A tryptophan on a strand of the plasmid stabilization protein from Flavobacteriaceae marks a site that spreads across the neighbouring helices. A 92-residue minibinder meets it with an opening loop and two helices. All structures and binding outcomes here are computational estimates, and none has been measured.

The target sequence is MEVVWGKKAENSYFKELERINNYHSQKEVENFKKLVDQIIYNLKTSVLEGKVSQKTKFNSFVISKQTTLYFDVNKEKSRLELLLFWQNKEDPSKLIEFLKEFE

The binder starts as GFISDEEFEKRMVRRIIKRGKKGDENNISFFLNLASDFASDSGSIGSFSSSDSAISLSDALSFLEGFDEDMSDDDVYNSFLRKTSILRALLA

Predicted complex (target, then binder):
């Protein structure tokens, strides 16, 4: 299964790396990146499965207390489509707005 | 749309370098190490800046000055790989 990145996933992932660097350490950034790489690999190989979000109908996987990955599995194109790295404490109305363009 | 994982890595390297050129001098080593992480296929390139690193702040700034805003994503990525390969050879 191929991994592909949406624009908001690119932007939100970079923002999350910056946030972790600002409040924590370079070691914590490295740990987060390794964790994300592992989760994506396990999702693309079907070792892990996400939950269907009740609000958005996309799949989600809780990466940490701070971050949830929103994604879609496109079986027709054999792609794992990464949509958004969501900050869990942000306003839920922003979540719906960010994901609206993928509906 | 969507971009491939390979293209994503190239865009991340460019973003990190741009952020490093614009950012606080105290974070330059963080940005270089992070970019190296995205550019590496198989392993760590090693730290540019451990506390006892041979790479000075001046060397890190000079490294970043070699990247222009009008370079393509491919040119930035390939230049970064070339520069880090040279640095690894010098440190070996």
């Amino acid at each position: 299964m191929e991994v592909v990145w949406g624009k908001k996933a690119e932007n939100s992932y970079f923002k999350e790396l910056e946030r972790i660097n600002n409040y924590h350490s370079q070691k914590e950034v490295e740990n987060f990146k390794k964790l994300v790489d592992q989760i994506i690999y396990n999702l693309k190989t079907s070792v892990l499965e996400g939950k269907v979000s009740q609000k958005t109908k996309f799949n989600s996987f809780v990466i940490s207390k701070q971050t949830t990955l929103y994604f879609d599995v496109n079986k027709e194109k054999s792609r794992l489509e990464l949509l958004l790295f969501w900050q869990n404490k942000e306003d839920p109305s922003k979540l719906i707005e960010f994901l609206k363009e993928f509906e | 749309g969507f971009i491939s994982d390979e293209e994503f890595e190239k865009r991340m390297v460019r973003r990190i370098i741009k952020r490093g050129k614009k950012g606080d001098e105290n974070n330059i080593s963080f940005f270089l190490n992070l970019a190296s992480d995205f550019a590496s296929d198989s392993g760590s390139i090693g730290s540019f800046s451990s506390s006892d690193s041979a790479i000075s702040l001046s060397d890190a700034l000079s490294f970043l000055e070699g990247f222009d805003e009008d370079m393509s994503d491919d040119d930035v990525y390939n230049s970064f790989l070339r520069k880090t390969s040279i640095l690894r050879a010098l440190l070996a």

Each round mutates the parent sequence, the best binder so far, and only a predicted improvement replaces it. Mutated residues belong to the binder, and the residues they touch belong to the target.

The first round changes Phe2 to Arg, Arg15 to Asn and Phe30 to His. Phe2 nestles among target Val4, Trp5, Gly6, Glu81, Leu83 and Phe102, Arg15 pairs with Glu10, and Phe30 rests against Asn21, Gln26 and Val29. Predicted binding worsens sharply. No reliable pose emerges, though placing a charge in Phe2's largely nonpolar niche is a plausible cost.

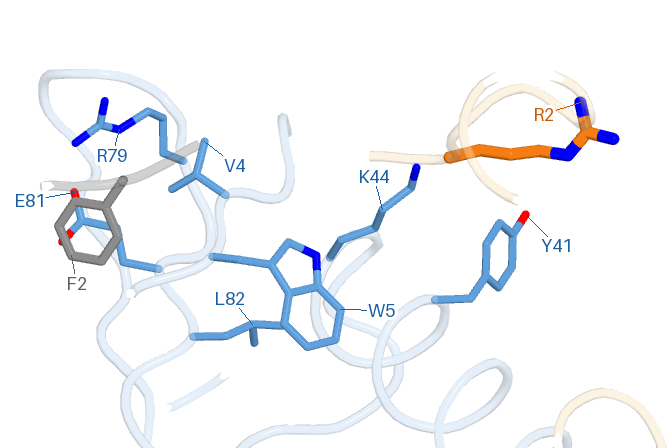
Phe2 (gray) to Arg (orange), overlaid on the earlier pose, near target Val4, Trp5 and Glu81 (blue). Dashes in these pictures mark polar contacts in a single prediction; the text counts only contacts that most of the models share.

Next come Ser4 to Ile, Arg11 to Phe and Arg19 to Lys. Ser4 grazes the target strand, while the arginines form salt bridges with Glu10 and Glu18, respectively. The combination makes for a much worse predicted binder. Its placement is uncertain, but losing the charge that faces Glu10 may contribute.

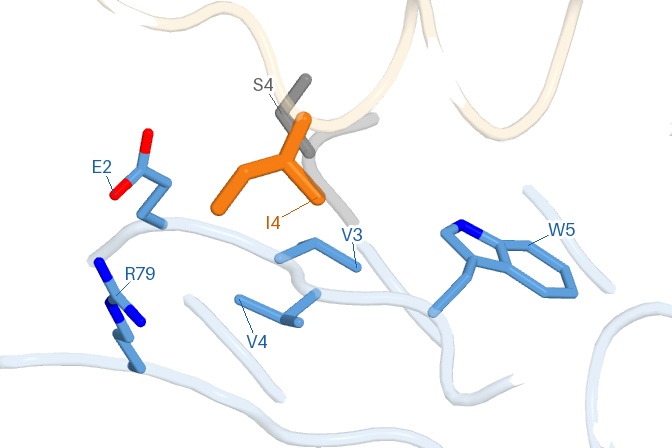
Ser4 to Ile beside target Glu2, Val4 and Arg79.

Round three changes Arg15 to Lys, Asn26 to Lys and Asn33 to Gly. Arg15 touches target Glu10, Asn11 and Phe14, and neither binder asparagine has a steady partner. The modelled interaction is strengthened, and this becomes the parent sequence. Lys15 keeps only Phe14, Lys26 makes a backbone hydrogen bond to Asn21, and Gly33 skims the surface. The new bond may help, but no single mutation can be credited.

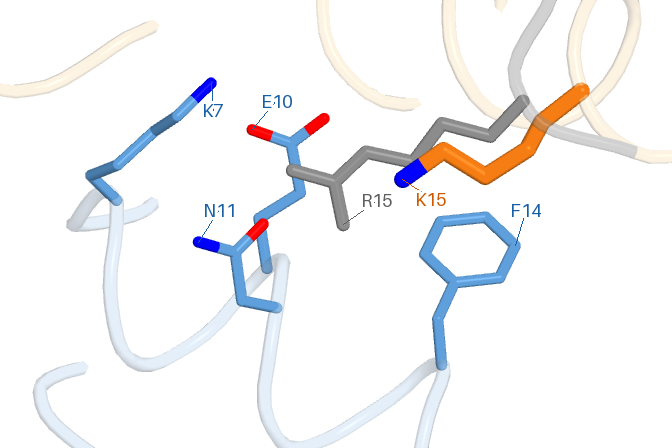
Arg15 to Lys with target Glu10, Asn11 and Phe14.

Lys26 to Leu then alters the residue bonded to target Asn21. Put simply, the binder is expected to stick less tightly. The pose shifts, the bond disappears and Leu26 merely brushes Gln26. Since the bond came from the backbone, lysine probably helps indirectly, by influencing how the second helix sits.

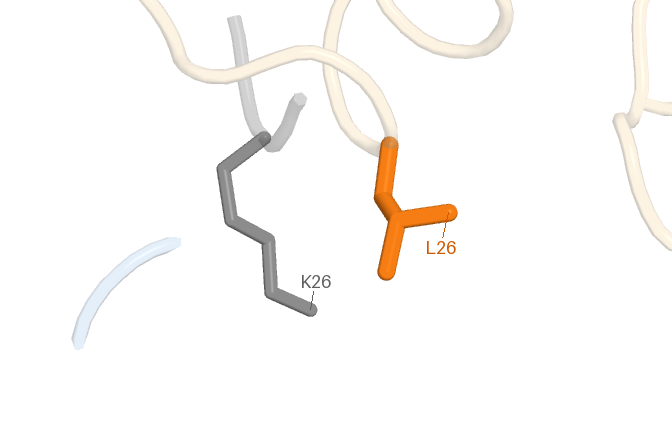
Lys26 to Leu, with the old binder overlaid on the new pose and no target residue close enough to draw.

Round five combines Phe2 to Leu, Arg19 to Phe and Leu34 to Pro. Phe2 fills its niche, Arg19 pairs with target Glu18, and Leu34 lies against Leu17, Val29 and Lys33. Computed affinity turns out far lower. In a shifted pose, Leu2 retains only Val4 and Glu81, the salt bridge is gone, and Pro34 hardly reaches the target. Each loss could matter, and proline may also distort the helix.

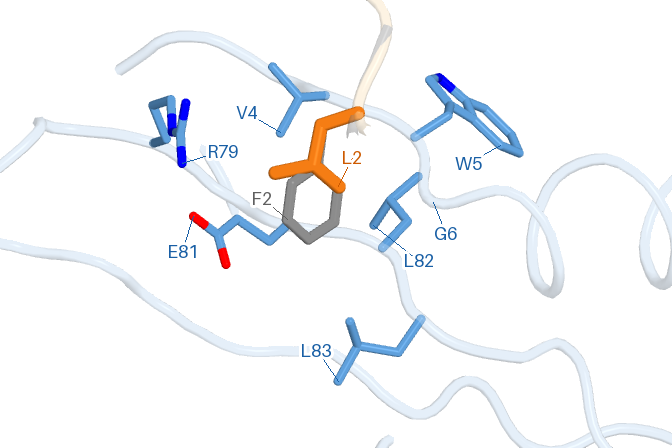
Phe2 to Leu among target Val4, Trp5, Glu81 and Leu83.

Gly1 to Gln, Phe8 to His and Asp37 to Ala follow. Gly1 makes only glancing contact, Phe8 leans on target Trp5, Glu10, Tyr13 and Phe14, and Asp37 pairs with Lys33 while lying near the target's own Asp37. Predicted binding improves, and all three join the parent sequence. Gln1 stays peripheral, His8 keeps Trp5 and hydrogen-bonds to Glu10, and Ala37 fits against Glu30 and Lys33. The added bond, relief of charge repulsion, or both may be responsible.

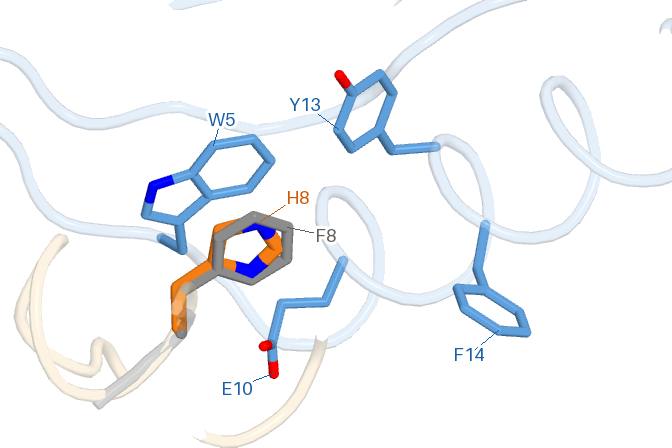
Phe8 to His with target Trp5, Glu10, Tyr13 and Phe14.

Round seven changes Ile3 to Lys, Ser4 to Trp and Ser29 to Leu. Ile3 shares a backbone hydrogen bond with target Trp5 and touches Glu10, Ser4 grazes the strand, and Ser29 hydrogen-bonds to Asn21. These make for a worse binder in the model. Trp4 gains Glu2, Val4 and Arg79, but Lys3 keeps only the backbone bond and Leu29 trades Asn21 for Gln26. The added packing apparently fails to repay the losses.

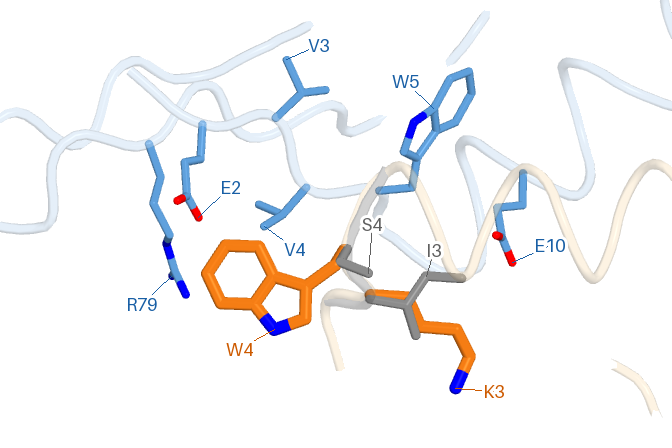
Ile3 to Lys and Ser4 to Trp near target Val4, Trp5, Glu10 and Arg79.

The next variant carries Phe2 to Trp in the niche, with Gly33 to Glu and Ser40 to Tyr at positions that scarcely meet the target. The predicted interaction is roughly preserved, so the parent sequence stands. Trp2 keeps all of phenylalanine's partners, suggesting room for a larger ring. Glu33 hydrogen-bonds to the target backbone at Lys27, Val29 and Glu30, while Tyr40 finds no lasting partner.

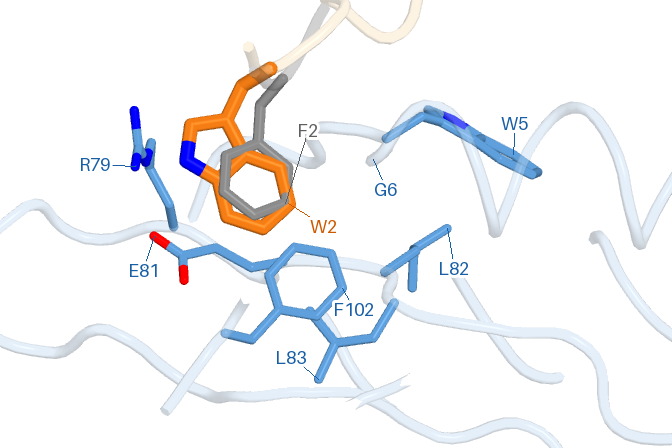
Phe2 to Trp among target Trp5, Glu81, Leu83 and Phe102.

Round nine brings Ile3 to Thr, Ser29 to Pro and Phe38 to Met. Ile3 touches target Trp5 and Glu10, Ser29 bonds to Asn21, and Phe38 rests on Lys33. This binder is predicted to stick far less tightly. Thr3 hydrogen-bonds to Glu10 and Met38 adds Tyr13, but binder positions 26 and 29 both lose their bonds to Asn21. Proline, which lacks an amide hydrogen, may unsettle the second helix.

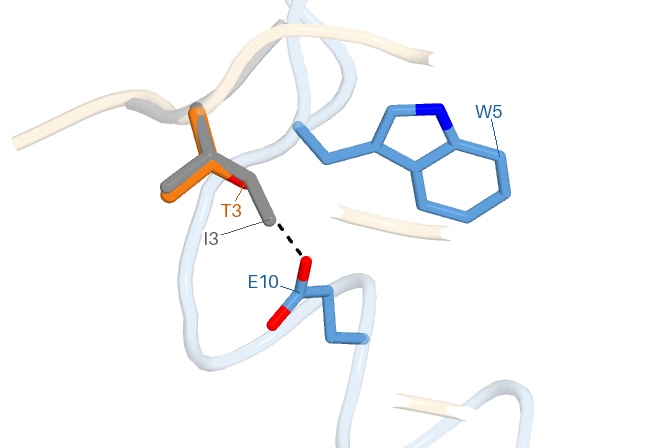
Ile3 to Thr with target Trp5 and Glu10.

Ser4 to Thr, made alone, adds a methyl group where the binder skims target Glu2 through Trp5. Computed affinity turns out essentially unchanged. Threonine's contact is just as light, so the methyl probably has little to grip.

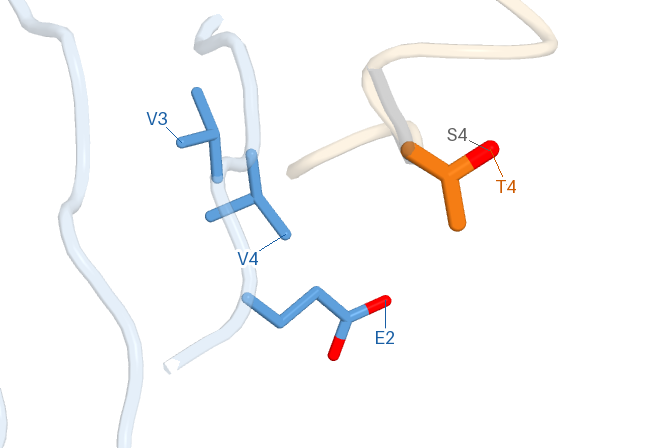
Ser4 to Thr beside target Glu2, Val3 and Val4.

Gly33 to Asp places a charge at a position that brushes target Gln26, Val29 and Glu30. Predicted binding holds. Asp33 settles against Asn21 and Gln26 while binder Lys26 loses its bond to Asn21, so gains and losses may cancel.

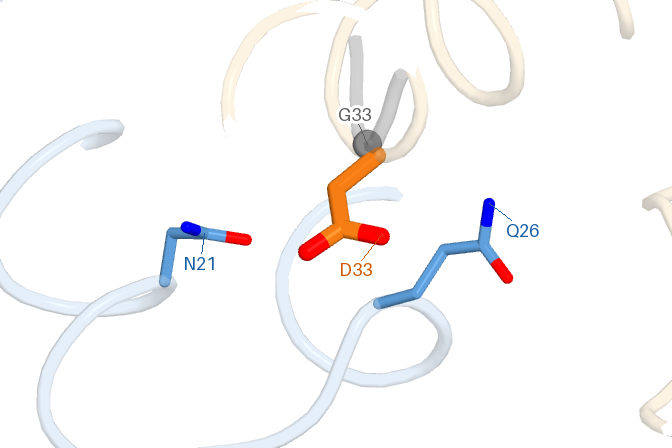
Gly33 to Asp near target Asn21 and Gln26, with the old binder overlaid on the new pose.

Round twelve changes Asp5 to Ala. Asp5 hydrogen-bonds to target Trp5 and lies against Val3, pairing with it backbone to backbone. The mutation makes for a virtually unchanged binder in the model. Only the backbone bond remains, which suggests that the side chain contributes little.

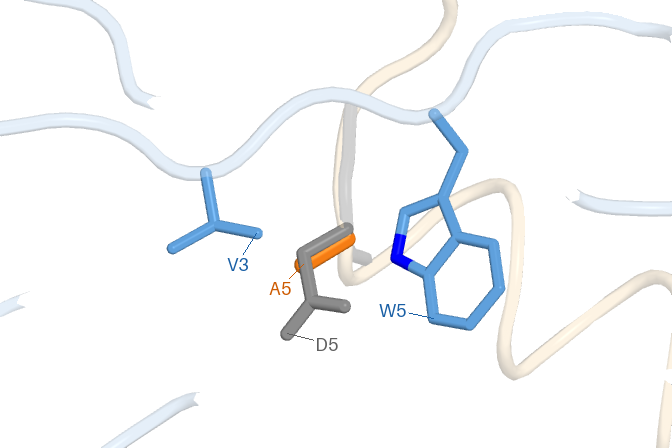
Asp5 to Ala with target Val3 and Trp5.

Gln1 to His, Phe2 to Tyr and Leu32 to Phe come next. Gln1 grazes target Trp5 through Lys7, Phe2 occupies the niche, and Leu32 touches Gln26. The computed interaction is largely preserved, leaving the parent sequence in place. His1 stays marginal, Tyr2 loses Phe102 but hydrogen-bonds to Glu81, and Phe32 makes a backbone bond to Gln26. The niche again seems to accept another aromatic ring.

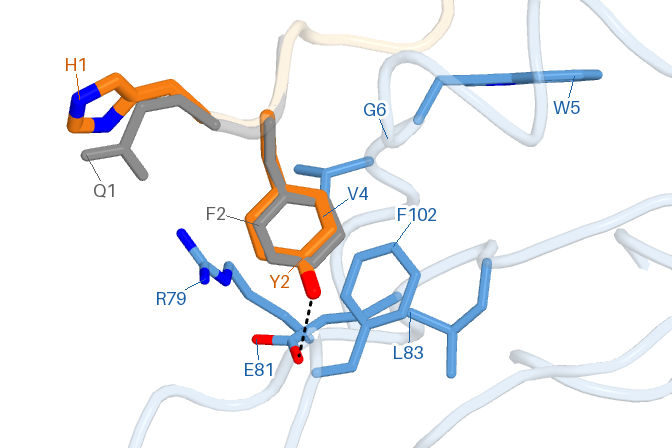
Phe2 to Tyr and Gln1 to His near target Trp5, Glu81 and Phe102.

Phe38 to Ala removes the ring resting on target Lys33. In plain terms, the binder is predicted to hold on less tightly. Ala38 has no steady contact, and a new salt bridge from binder Glu9 to Lys33 does not make up the difference. The larger side chain probably serves to cover the lysine's hydrocarbon stem.

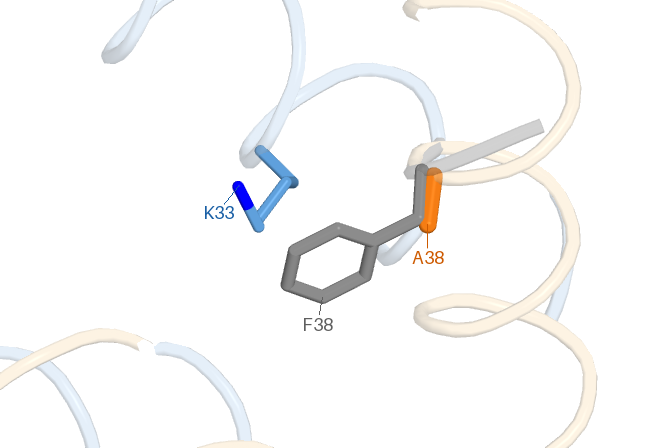
Phe38 to Ala beside target Lys33.

Round fifteen changes Ile3 to Phe, Leu32 to His and Leu34 to Lys. Ile3 meets target Trp5 and Glu10, Leu32 meets Gln26, and Leu34 covers Leu17, Val29 and Lys33. Predicted affinity turns out much lower. Phe3 adds Lys7, but His32 disengages, Lys34 is left with faint contacts, and binder Asp5 loses its backbone bond to Val3. A charge facing nonpolar Leu17 and Val29 is one likely cause.

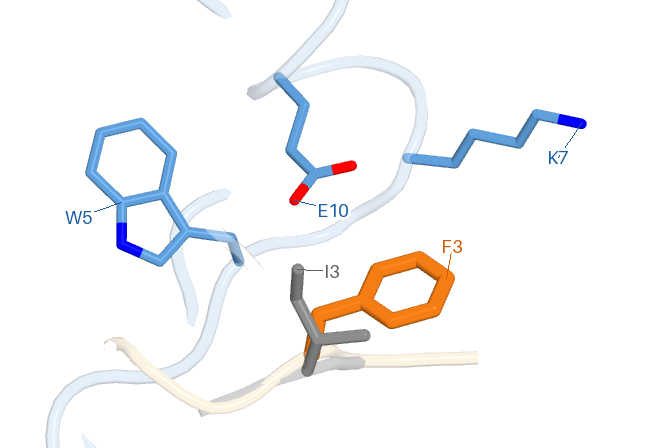
Ile3 to Phe with target Trp5, Lys7 and Glu10.

Phe2 to Pro, Phe30 to His and Leu34 to Asn are then combined. Phe2 sits in its niche, Phe30 now spans target Phe14, Leu17, Glu18 and Asn21, and Leu34 covers Leu17 and Val29. Modelled binding worsens greatly. There is no dependable pose to inspect, but stripping nonpolar surface from both ends of the interface could explain the result.

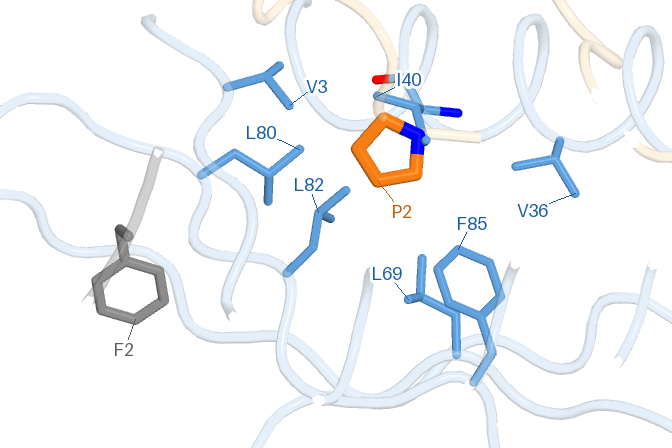
Phe2 to Pro, overlaid on the earlier pose, with target Val3, Leu80 and Leu82.

Phe30 to Met alone replaces that same ring over target Phe14, Leu17, Glu18 and Asn21. It makes for a better predicted binder and enters the parent sequence. Met30 touches only Glu18 and Asn21, so its own contacts do not explain the gain. Its flexibility may let the helices settle, as binder His8 gains Tyr13 and binder Glu9 pairs with Lys33, although both contacts also appear in variants that do not improve.

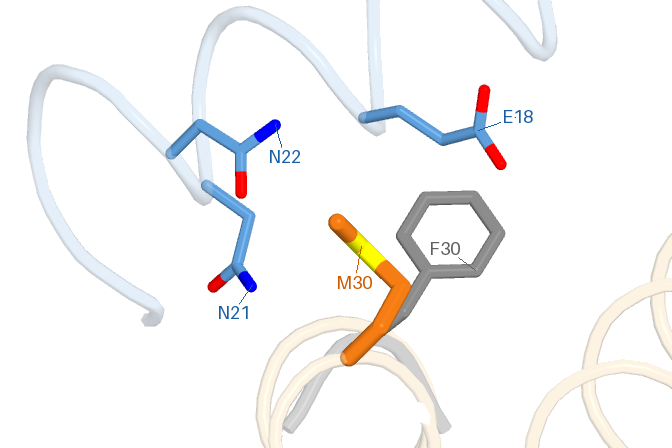
Phe30 to Met near target Glu18, Asn21 and Asn22, with the old binder overlaid on the new pose.

Round eighteen changes Arg19 to Lys, Ala37 to Met and Ile45 to Tyr. Arg19 pairs with target Glu18, Ala37 fits against Val29, Glu30 and Lys33, and Ile45 has no regular partner. The predicted interaction is weakened. Lys19 keeps the salt bridge, Met37 exchanges Val29 for Lys34, Tyr45 stays unengaged, and binder Glu9 parts from Lys33. Bulk at position 37 may push the helices apart, though the shorter Lys19 could also matter.

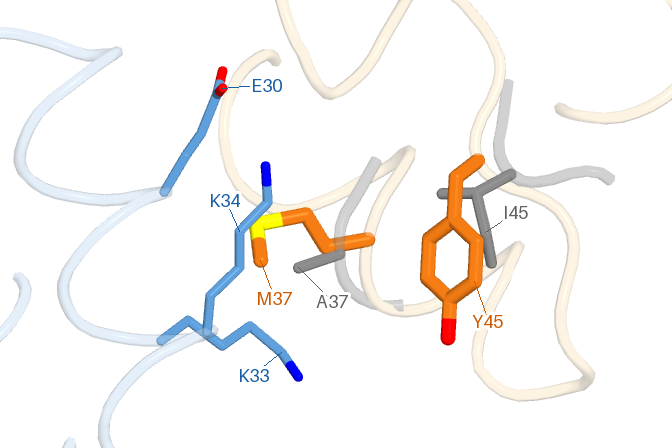
Ala37 to Met and Ile45 to Tyr with target Glu30, Lys33 and Lys34, the old binder overlaid on the new pose.

The best design is therefore that of round seventeen, carrying Gln1, His8, Lys15, Lys26, Met30, Gly33 and Ala37. Its interface is confidently modelled, and it is predicted to bind far better than the starting design.

Its sequence is QFISDEEHEKRMVRKIIKRGKKGDEKNISMFLGLASAFASDSGSIGSFSSSDSAISLSDALSFLEGFDEDMSDDDVYNSFLRKTSILRALLA

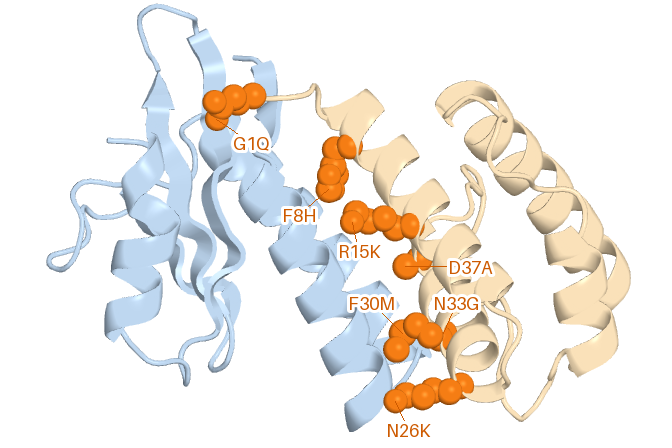
The final complex, with the target pale blue, the binder pale orange and side chains that differ from the start as orange spheres.

Along the target strand, the predictions favor an aromatic ring at binder position 2 and backbone pairing from positions 3 and 5 to Trp5 and Val3. On the binder's first helix, they favor a hydrogen-bonding ring at 8, arginines at 11 and 19 facing target Glu10 and Glu18, and hydrocarbon from 12, 15 and 16 over Phe14. On the second, they favor lysine over leucine at 26, methionine over phenylalanine at 30, leucine at 34, a small neutral residue at 37 and a large nonpolar one at 38. They disfavor prolines in that helix, polar residues at 34 and loss of the aromatic ring at 2, although these warnings rest on mutations made in combination.